Biochemist: The target is a DUF3301 domain-containing protein from Motilimonas. Its site combines a greasy helix with charged side chains, some on neighbouring strands. How can a helical minibinder cover the grease while satisfying the charges?

The target sequence is: MKDLLILFAVFLICMWFWQQRKQSERAKVLITKHCESLNLQLLSVAQKNICFRPGADFFRYTFEFEFSSDTESCYVGMLYLNGEYKYHFELPPYRV

The starting binder is: HHHHQLQQIREKILKKLIAILIIAIKSMIKLLKKAKKIEKKVENTKSEKAKRKARKKINKLKEKNQDKVMKEIMKNLAEIIAIIAAAAHQ

The predicted pose of the binder on its target:
């Protein structure tokens, strides 16, 4: 019983850290590609929160990113990751 | 005696697994304390620039903590594999 509890706890901790790193890397790739497709300069990425939902998409990750359209301005966009495959961008109106 | 040797190997492996748990918990507590201190510094400010800077600093600490914990986990797993390999050669 004790041995199984220890193994299960280690498994959960490893899965937690692996999931966090996976979503952070996925977010960085998605944000970089999105900024490149819009000819925006990506300045920074930071994770804001994690929300838990019942159902198929029980993890929601929120990332903020800073970008520039003209090298003088700084705008803040949002990326939402839902589950393993769903994502959504929200960008403020910015000067082209 | 074979039974006693297997029990000693089991104890060594469990000790390494417990070390992983302790490292992860201590690192999470340390990160939470540092993050709370940074948030307190910008709690009363209206500057969005200062709040974004604080969030970037917390995120950098979070990434650093994740890298540290994964490195320690990999180290302890490698030691466990070595223990198993040594036992299999006997």
């Amino acid at each position: 019983m004790k041995d199984l509890l220890i193994l299960f706890a280690v498994f959960l901790i490893c899965m937690w850290f692996w999931q966090q790193r996976k979503q952070s890397e996925r977010a960085k790739v998605l944000i970089t590609k999105h900024c490149e497709s819009l000819n925006l300069q990506l300045l920074s990425v930071a994770q804001k929160n994690i929300c838990f939902r019942p159902g198929a998409d029980f993890f929601r990750y929120t990332f903020e990113f800073e970008f520039s359209s003209d090298t003088e301005s700084c705008y803040v966009g949002m990326l939402y990751l839902n589950g393993e495959y769903k994502y959504h961008f929200e960008l403020p109106p910015y000067r082209v | 005696h074979h039974h006693h040797q297997l029990q000693q190997i089991r104890e060594k492996i469990l000790k390494k697994l417990i070390a992983i748990l302790i490292i992860a918990i201590k690192s999470m507590i340390k990160l939470l304390k540092k993050a709370k201190k940074i948030e307190k510094k910008v709690e009363n400010t209206k500057s969005e620039k200062a709040k974004r800077k604080a969030r970037k600093k917390i995120n950098k600490l979070k990434e650093k903590n994740q890298d540290k914990v994964m490195k320690e986990i990999m180290k302890n797993l490698a030691e466990i594999i070595a223990i198993i390999a040594a036992a299999a050669h006997q």

Structural biologist: Every structure and outcome here is a computed prediction, with nothing measured in an assay. Each candidate makes replacements in the running best binder and is compared with it.

Biochemist: Binder Arg10 and Lys56 form salt bridges with target Asp3 and Glu66, respectively. Do p.Arg10Ile and p.Lys56Glu together compromise binding?

Structural biologist: Yes, severely, in the prediction, and no reliable pose emerges. Isoleucine cannot pair with an acid and glutamate would repel one, so either could be responsible.

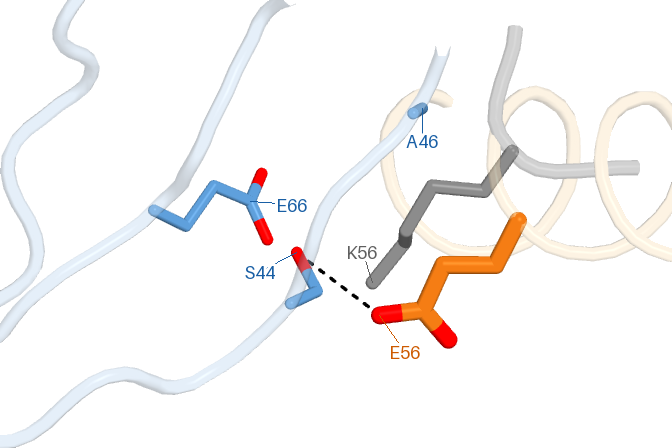
Close-up of p.Lys56Glu with target Ser44, Ala46 and Glu66, showing the old side chain in gray, the new in orange and target residues in blue. The close-ups each come from a single predicted structure, whose polar contacts are dashed; the text follows the consensus of the predictions, so the two can differ.

Biochemist: At those same salt bridges, could p.Arg10Ala with p.Lys56Arg cost the binder some grip?

Structural biologist: Yes, the predicted grip loosens drastically, leaving the placement uncertain. Position 56 stays positive, which casts suspicion on losing Arg10, though neither replacement is isolated.

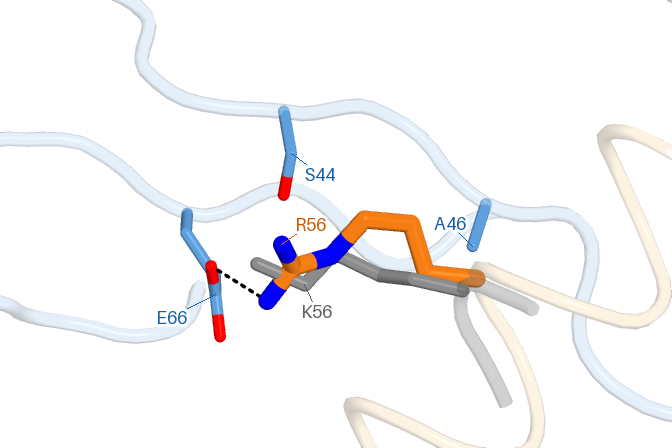
Close-up of p.Lys56Arg with target Ser44, Ala46 and Glu66.

Biochemist: Binder Leu17, in the first helix, rests against target Ile6, Leu7 and Val10. Could p.Leu17Trp weaken the interaction?

Structural biologist: Yes, it likely weakens it greatly. The model finds no convincing complex, perhaps because the rigid indole cannot fit where leucine nestles.

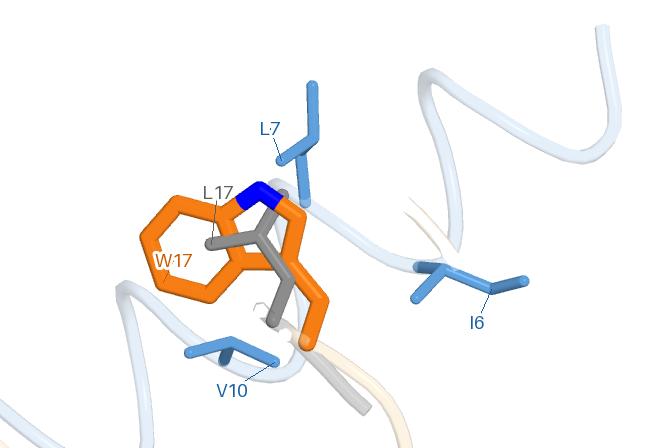
Close-up of p.Leu17Trp with target Ile6, Leu7 and Val10.

Biochemist: In the second helix, binder Gln66 lies against target Phe17. Does p.Gln66Asn compromise binding?

Structural biologist: No, it's a predicted improvement, and becomes the running best. Asparagine keeps that packing and adds a hydrogen bond to the backbone of target Phe17. The shorter side chain apparently positions its amide better.

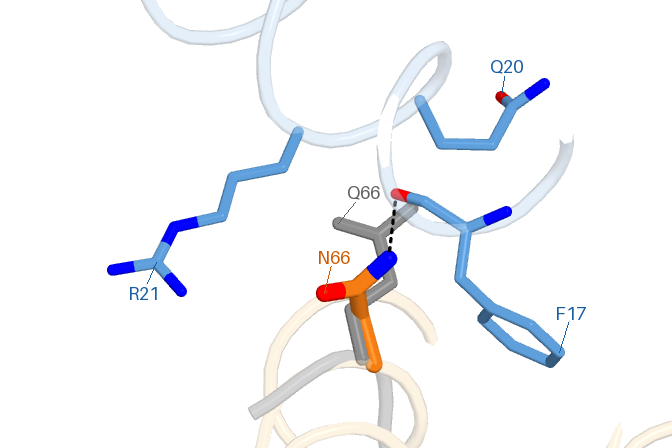
Close-up of p.Gln66Asn with target Phe17, Gln20 and Arg21.

Biochemist: Binder Leu14 contacts target Asp3 and Ile6. Could p.Leu14Trp cost some grip?

Structural biologist: Yes, the modelled grip loosens. Tryptophan keeps those neighbours and reaches target Lys2, but binder Ile18 loses target Ile6. The larger ring may disturb the packing beside it.

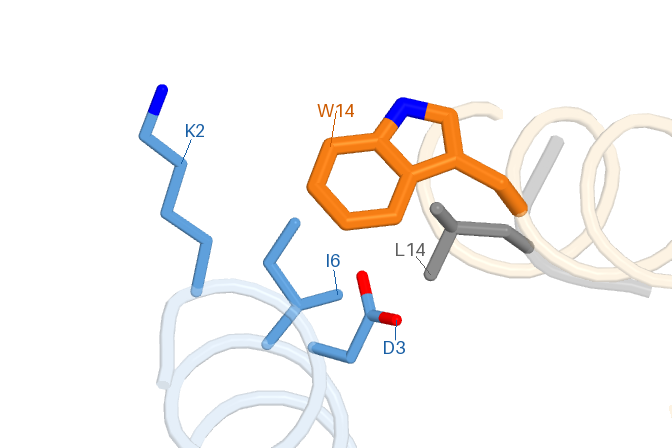
Close-up of p.Leu14Trp with target Lys2, Asp3 and Ile6.

Biochemist: Binder Arg55 pairs with target Glu64 and lies against the like-charged target Lys48, while binder Val69 touches target Phe17. Could p.Arg55Lys with p.Val69Ala weaken the interaction?

Structural biologist: Yes, a large weakening is expected, with no dependable pose. Lysine keeps the charge but lacks arginine's broad hydrogen-bonding head, and alanine offers less nonpolar surface. Either might matter.

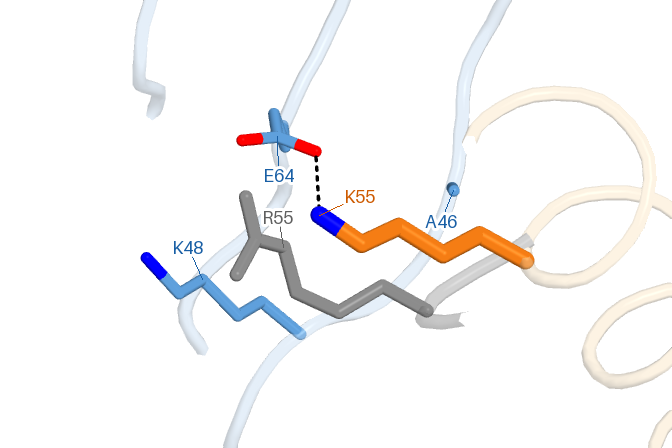
Close-up of p.Arg55Lys with target Ala46, Lys48 and Glu64.

Biochemist: Binder Lys62 only grazes target Gln47 in the running best. Does p.Lys62Arg compromise binding?

Structural biologist: No, it roughly matches it in the prediction, and isn't kept. Arginine also just brushes that glutamine, so little seems to change.

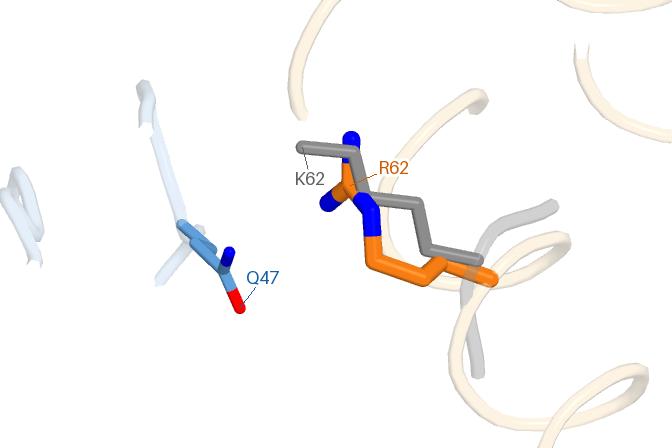
Close-up of p.Lys62Arg with target Gln47.

Biochemist: Binder Ala24 sits against target Ile13, and binder Asn66 bonds to the backbone of target Phe17. Could p.Ala24Leu with p.Asn66Lys cost some grip?

Structural biologist: Yes, the computed grip loosens sharply, and the pose becomes unreliable. Leucine may crowd the target helix, or lysine may forfeit the amide's hydrogen bond.

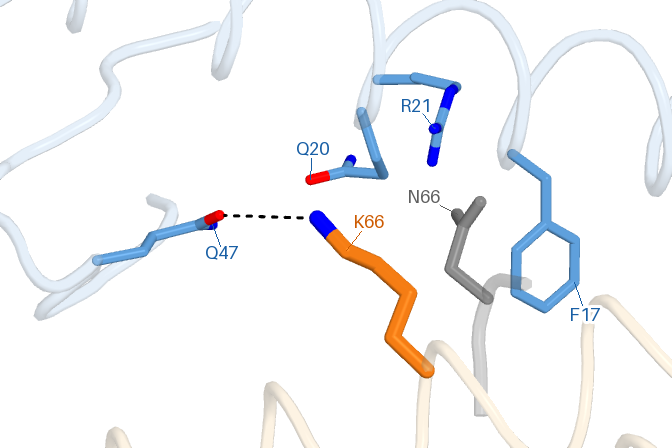
Close-up of p.Asn66Lys with target Phe17, Gln20, Arg21 and Gln47.

Biochemist: Binder Leu21 covers target Ala9, Val10 and Ile13, and binder Val69 meets target Phe17. Could p.Leu21Ile with p.Val69Ala weaken the interaction?

Structural biologist: Unlikely; it should stay similar, so the running best stands. Isoleucine keeps target Val10 and Ile13, and alanine still reaches target Phe17. Binder Ile73 shifts from target Cys14 to Phe17, while binder Met28 loses that ring and Asn66 its hydrogen bond. Since Ala69 is tolerated here, p.Arg55Lys looks the likelier culprit earlier.

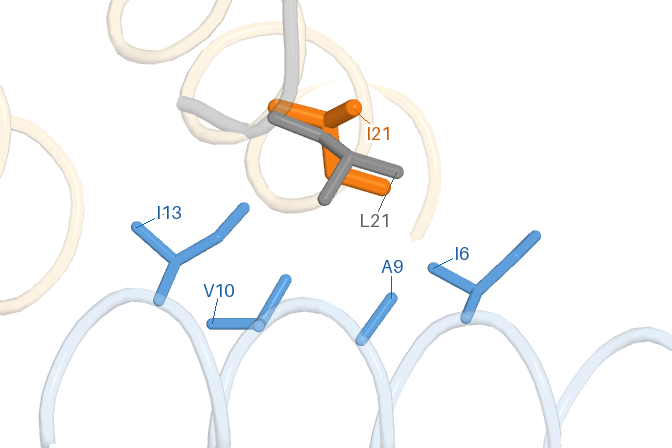
Close-up of p.Leu21Ile with target Ile6, Ala9, Val10 and Ile13.

Biochemist: On that same nonpolar patch, does p.Leu21Tyr compromise binding?

Structural biologist: Yes, the prediction is worse. Tyrosine retains only target Ile13, and binder Leu14 loses target Ile6. A flat ring probably fits less well than a branched aliphatic chain.

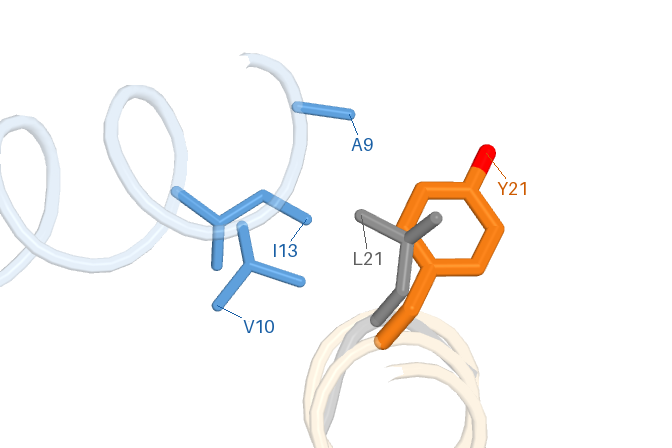
Close-up of p.Leu21Tyr with target Ala9, Val10 and Ile13.

Biochemist: Binder Asn65 makes only glancing contact with target Phe17. Could p.Asn65Pro cost some grip?

Structural biologist: Yes, the predicted grip loosens enormously, with no credible pose. Proline lacks a backbone amide hydrogen and may distort the second helix right beside binder Asn66.

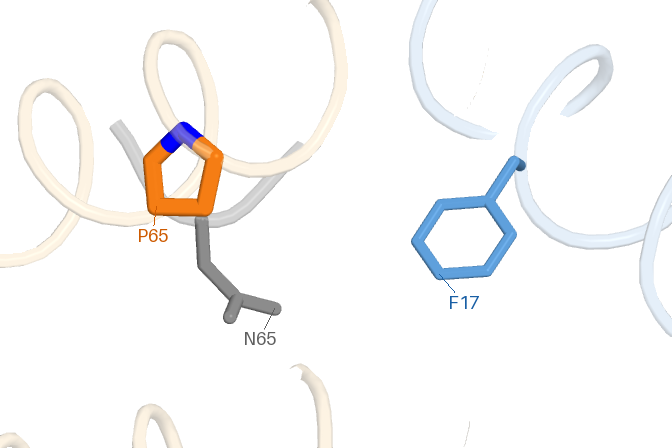
Close-up of p.Asn65Pro with target Phe17.

Biochemist: Binder Ala24 touches target Ile13, and binder Lys62 skims target Gln47. Could p.Ala24Gly with p.Lys62Arg weaken the interaction?

Structural biologist: Unlikely; it should strengthen it, and both enter the running best. Glycine scarcely meets target Ile13 and Phe17, arginine now packs against target Gln47, and binder Leu21 loses target Ile13. The arginine alone is neutral, so glycine or the combination seems responsible, perhaps by letting the helices settle differently.

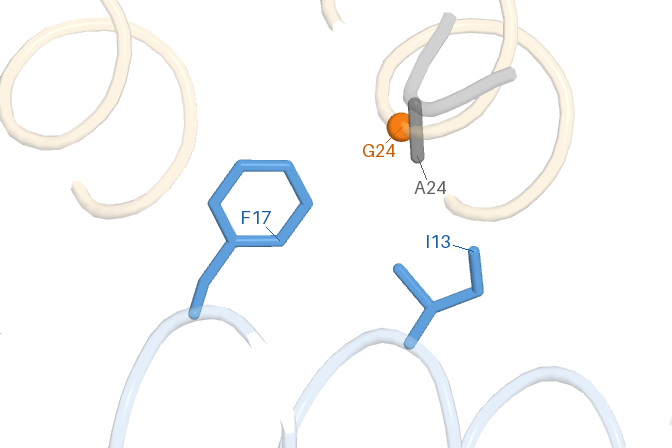
Close-up of p.Ala24Gly with target Ile13 and Phe17.

Biochemist: Binder Leu21 now contacts target Ala9 and Val10, while binder Ala82 has no steady partner. Do p.Leu21Ile and p.Ala82Lys compromise binding?

Structural biologist: No, predicted binding is about equal, and neither is kept. Isoleucine adds target Ile6 without evident benefit, and the lysine finds no lasting contact.

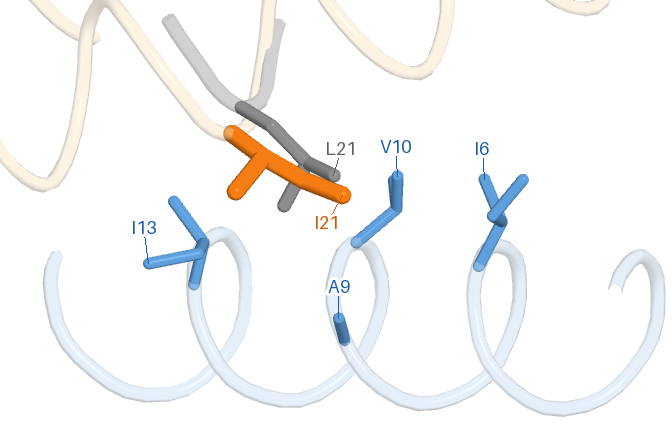
Close-up of p.Leu21Ile with target Ile6, Ala9, Val10 and Ile13.

Biochemist: Binder Gly24 lies just within reach of target Ile13 and Phe17, and binder Val69 rests on the latter. Could p.Gly24Phe with p.Val69Met cost some grip?

Structural biologist: Yes, the modelled grip loosens dramatically, and no pose is trustworthy. As with the leucine, bulk at binder position 24 may obstruct the approach, but both candidates carry another replacement.

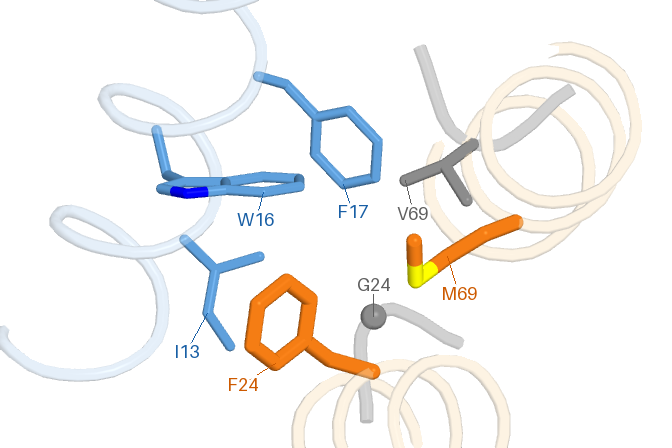
Close-up of p.Gly24Phe and p.Val69Met with target Ile13, Trp16 and Phe17.

Biochemist: Neither binder His1, at the chain's start, nor Leu32, in the first helix, steadily touches the target. Could p.His1Ser with p.Leu32Ala weaken the interaction?

Structural biologist: Unlikely; it should strengthen it, making this the running best. Neither new residue holds a target contact, so the contacts don't explain the gain, and I can't credit either alone.

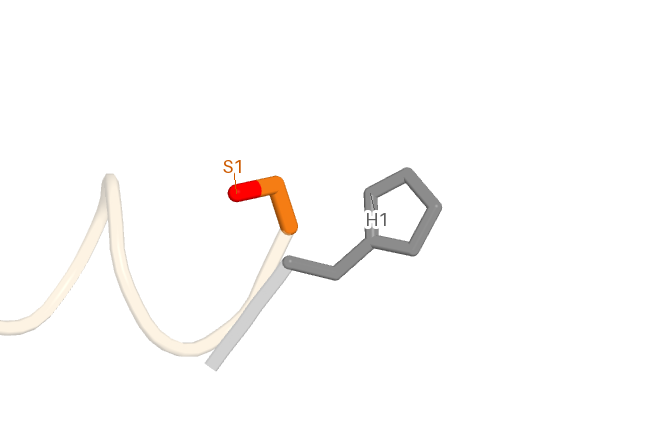
Close-up of p.His1Ser, with no target residue near enough to draw.

Biochemist: Binder Leu21 still meets target Ala9 and Val10, and binder Lys57 has no stable contact. Do p.Leu21Ile and p.Lys57Glu compromise binding?

Structural biologist: No, the prediction is much the same, and the running best stays. Isoleucine again adds target Ile6. The charge reversal is probably tolerated because the glutamate doesn't engage the target either.

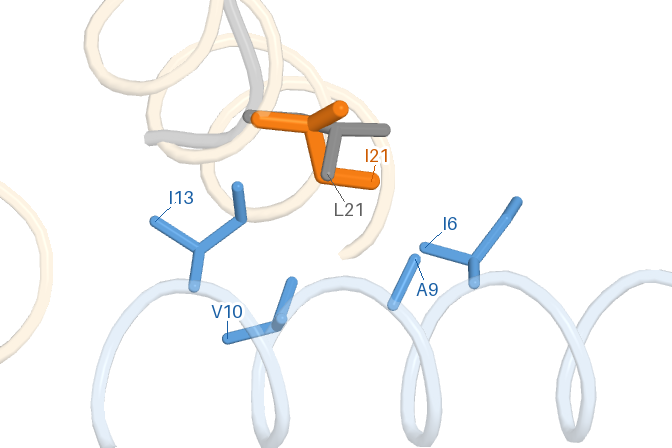
Close-up of p.Leu21Ile with target Ile6, Ala9, Val10 and Ile13.

Biochemist: Binder Ile23 also lacks a steady partner. Could p.Ile23Thr, together with p.Leu21Ile on that same patch, cost some grip?

Structural biologist: No, the expected grip stays about as before, and neither is adopted. Isoleucine contacts target Ile6, Ala9 and Val10, while threonine remains unengaged. Leucine and isoleucine seem interchangeable at binder position 21.

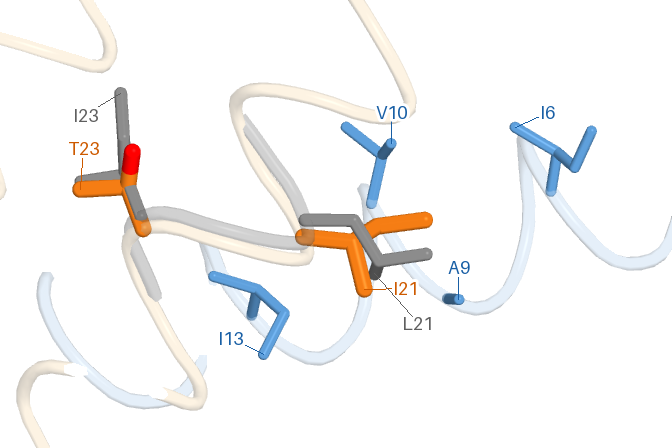
Close-up of p.Leu21Ile and p.Ile23Thr with target Ile6, Ala9, Val10 and Ile13.

Biochemist: Which design is best overall?

Structural biologist: The one carrying p.His1Ser, p.Ala24Gly, p.Leu32Ala, p.Lys62Arg and p.Gln66Asn. It is predicted to bind far better than the start, with a confidently modelled interface.

Its sequence is: SHHHQLQQIREKILKKLIAILIIGIKSMIKLAKKAKKIEKKVENTKSEKAKRKARKKINKLREKNNDKVMKEIMKNLAEIIAIIAAAAHQ

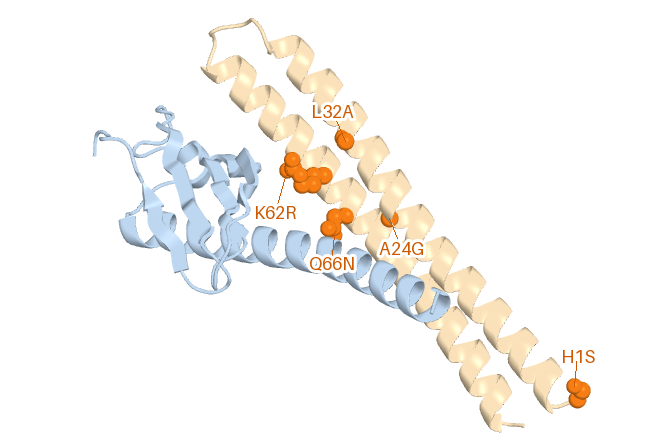
The whole final complex, with the target pale blue, the binder pale orange and side chains that differ from the start as orange spheres.

Biochemist: So what does this target want from a binder?

Structural biologist: The predictions favor aliphatic side chains along its greasy helix. Binder Leu14, Leu17, Ile18, Ile20 and Leu21 cover the stretch from target Ile6 to Val10. Further along, binder Met28, Val69 and Met70 gather around target Phe17, and binder Ile73 meets target Cys14. Binder position 24 seems best kept tiny, and position 66 suits a short amide that reaches the target backbone.

Around that core, the favored design pairs charges: binder Arg10 with target Asp3, Arg55 with target Glu64, Arg52 and Lys56 with target Glu66, and Glu63 with target Lys28. Binder Asn59 and Arg62 engage target Gln47.

The predictions argue against large aromatics at binder positions 14, 17 and 21, and against proline at 65. Less certainly, since those replacements come in pairs, they discourage bulk at 24 and giving up Arg10 or Arg55.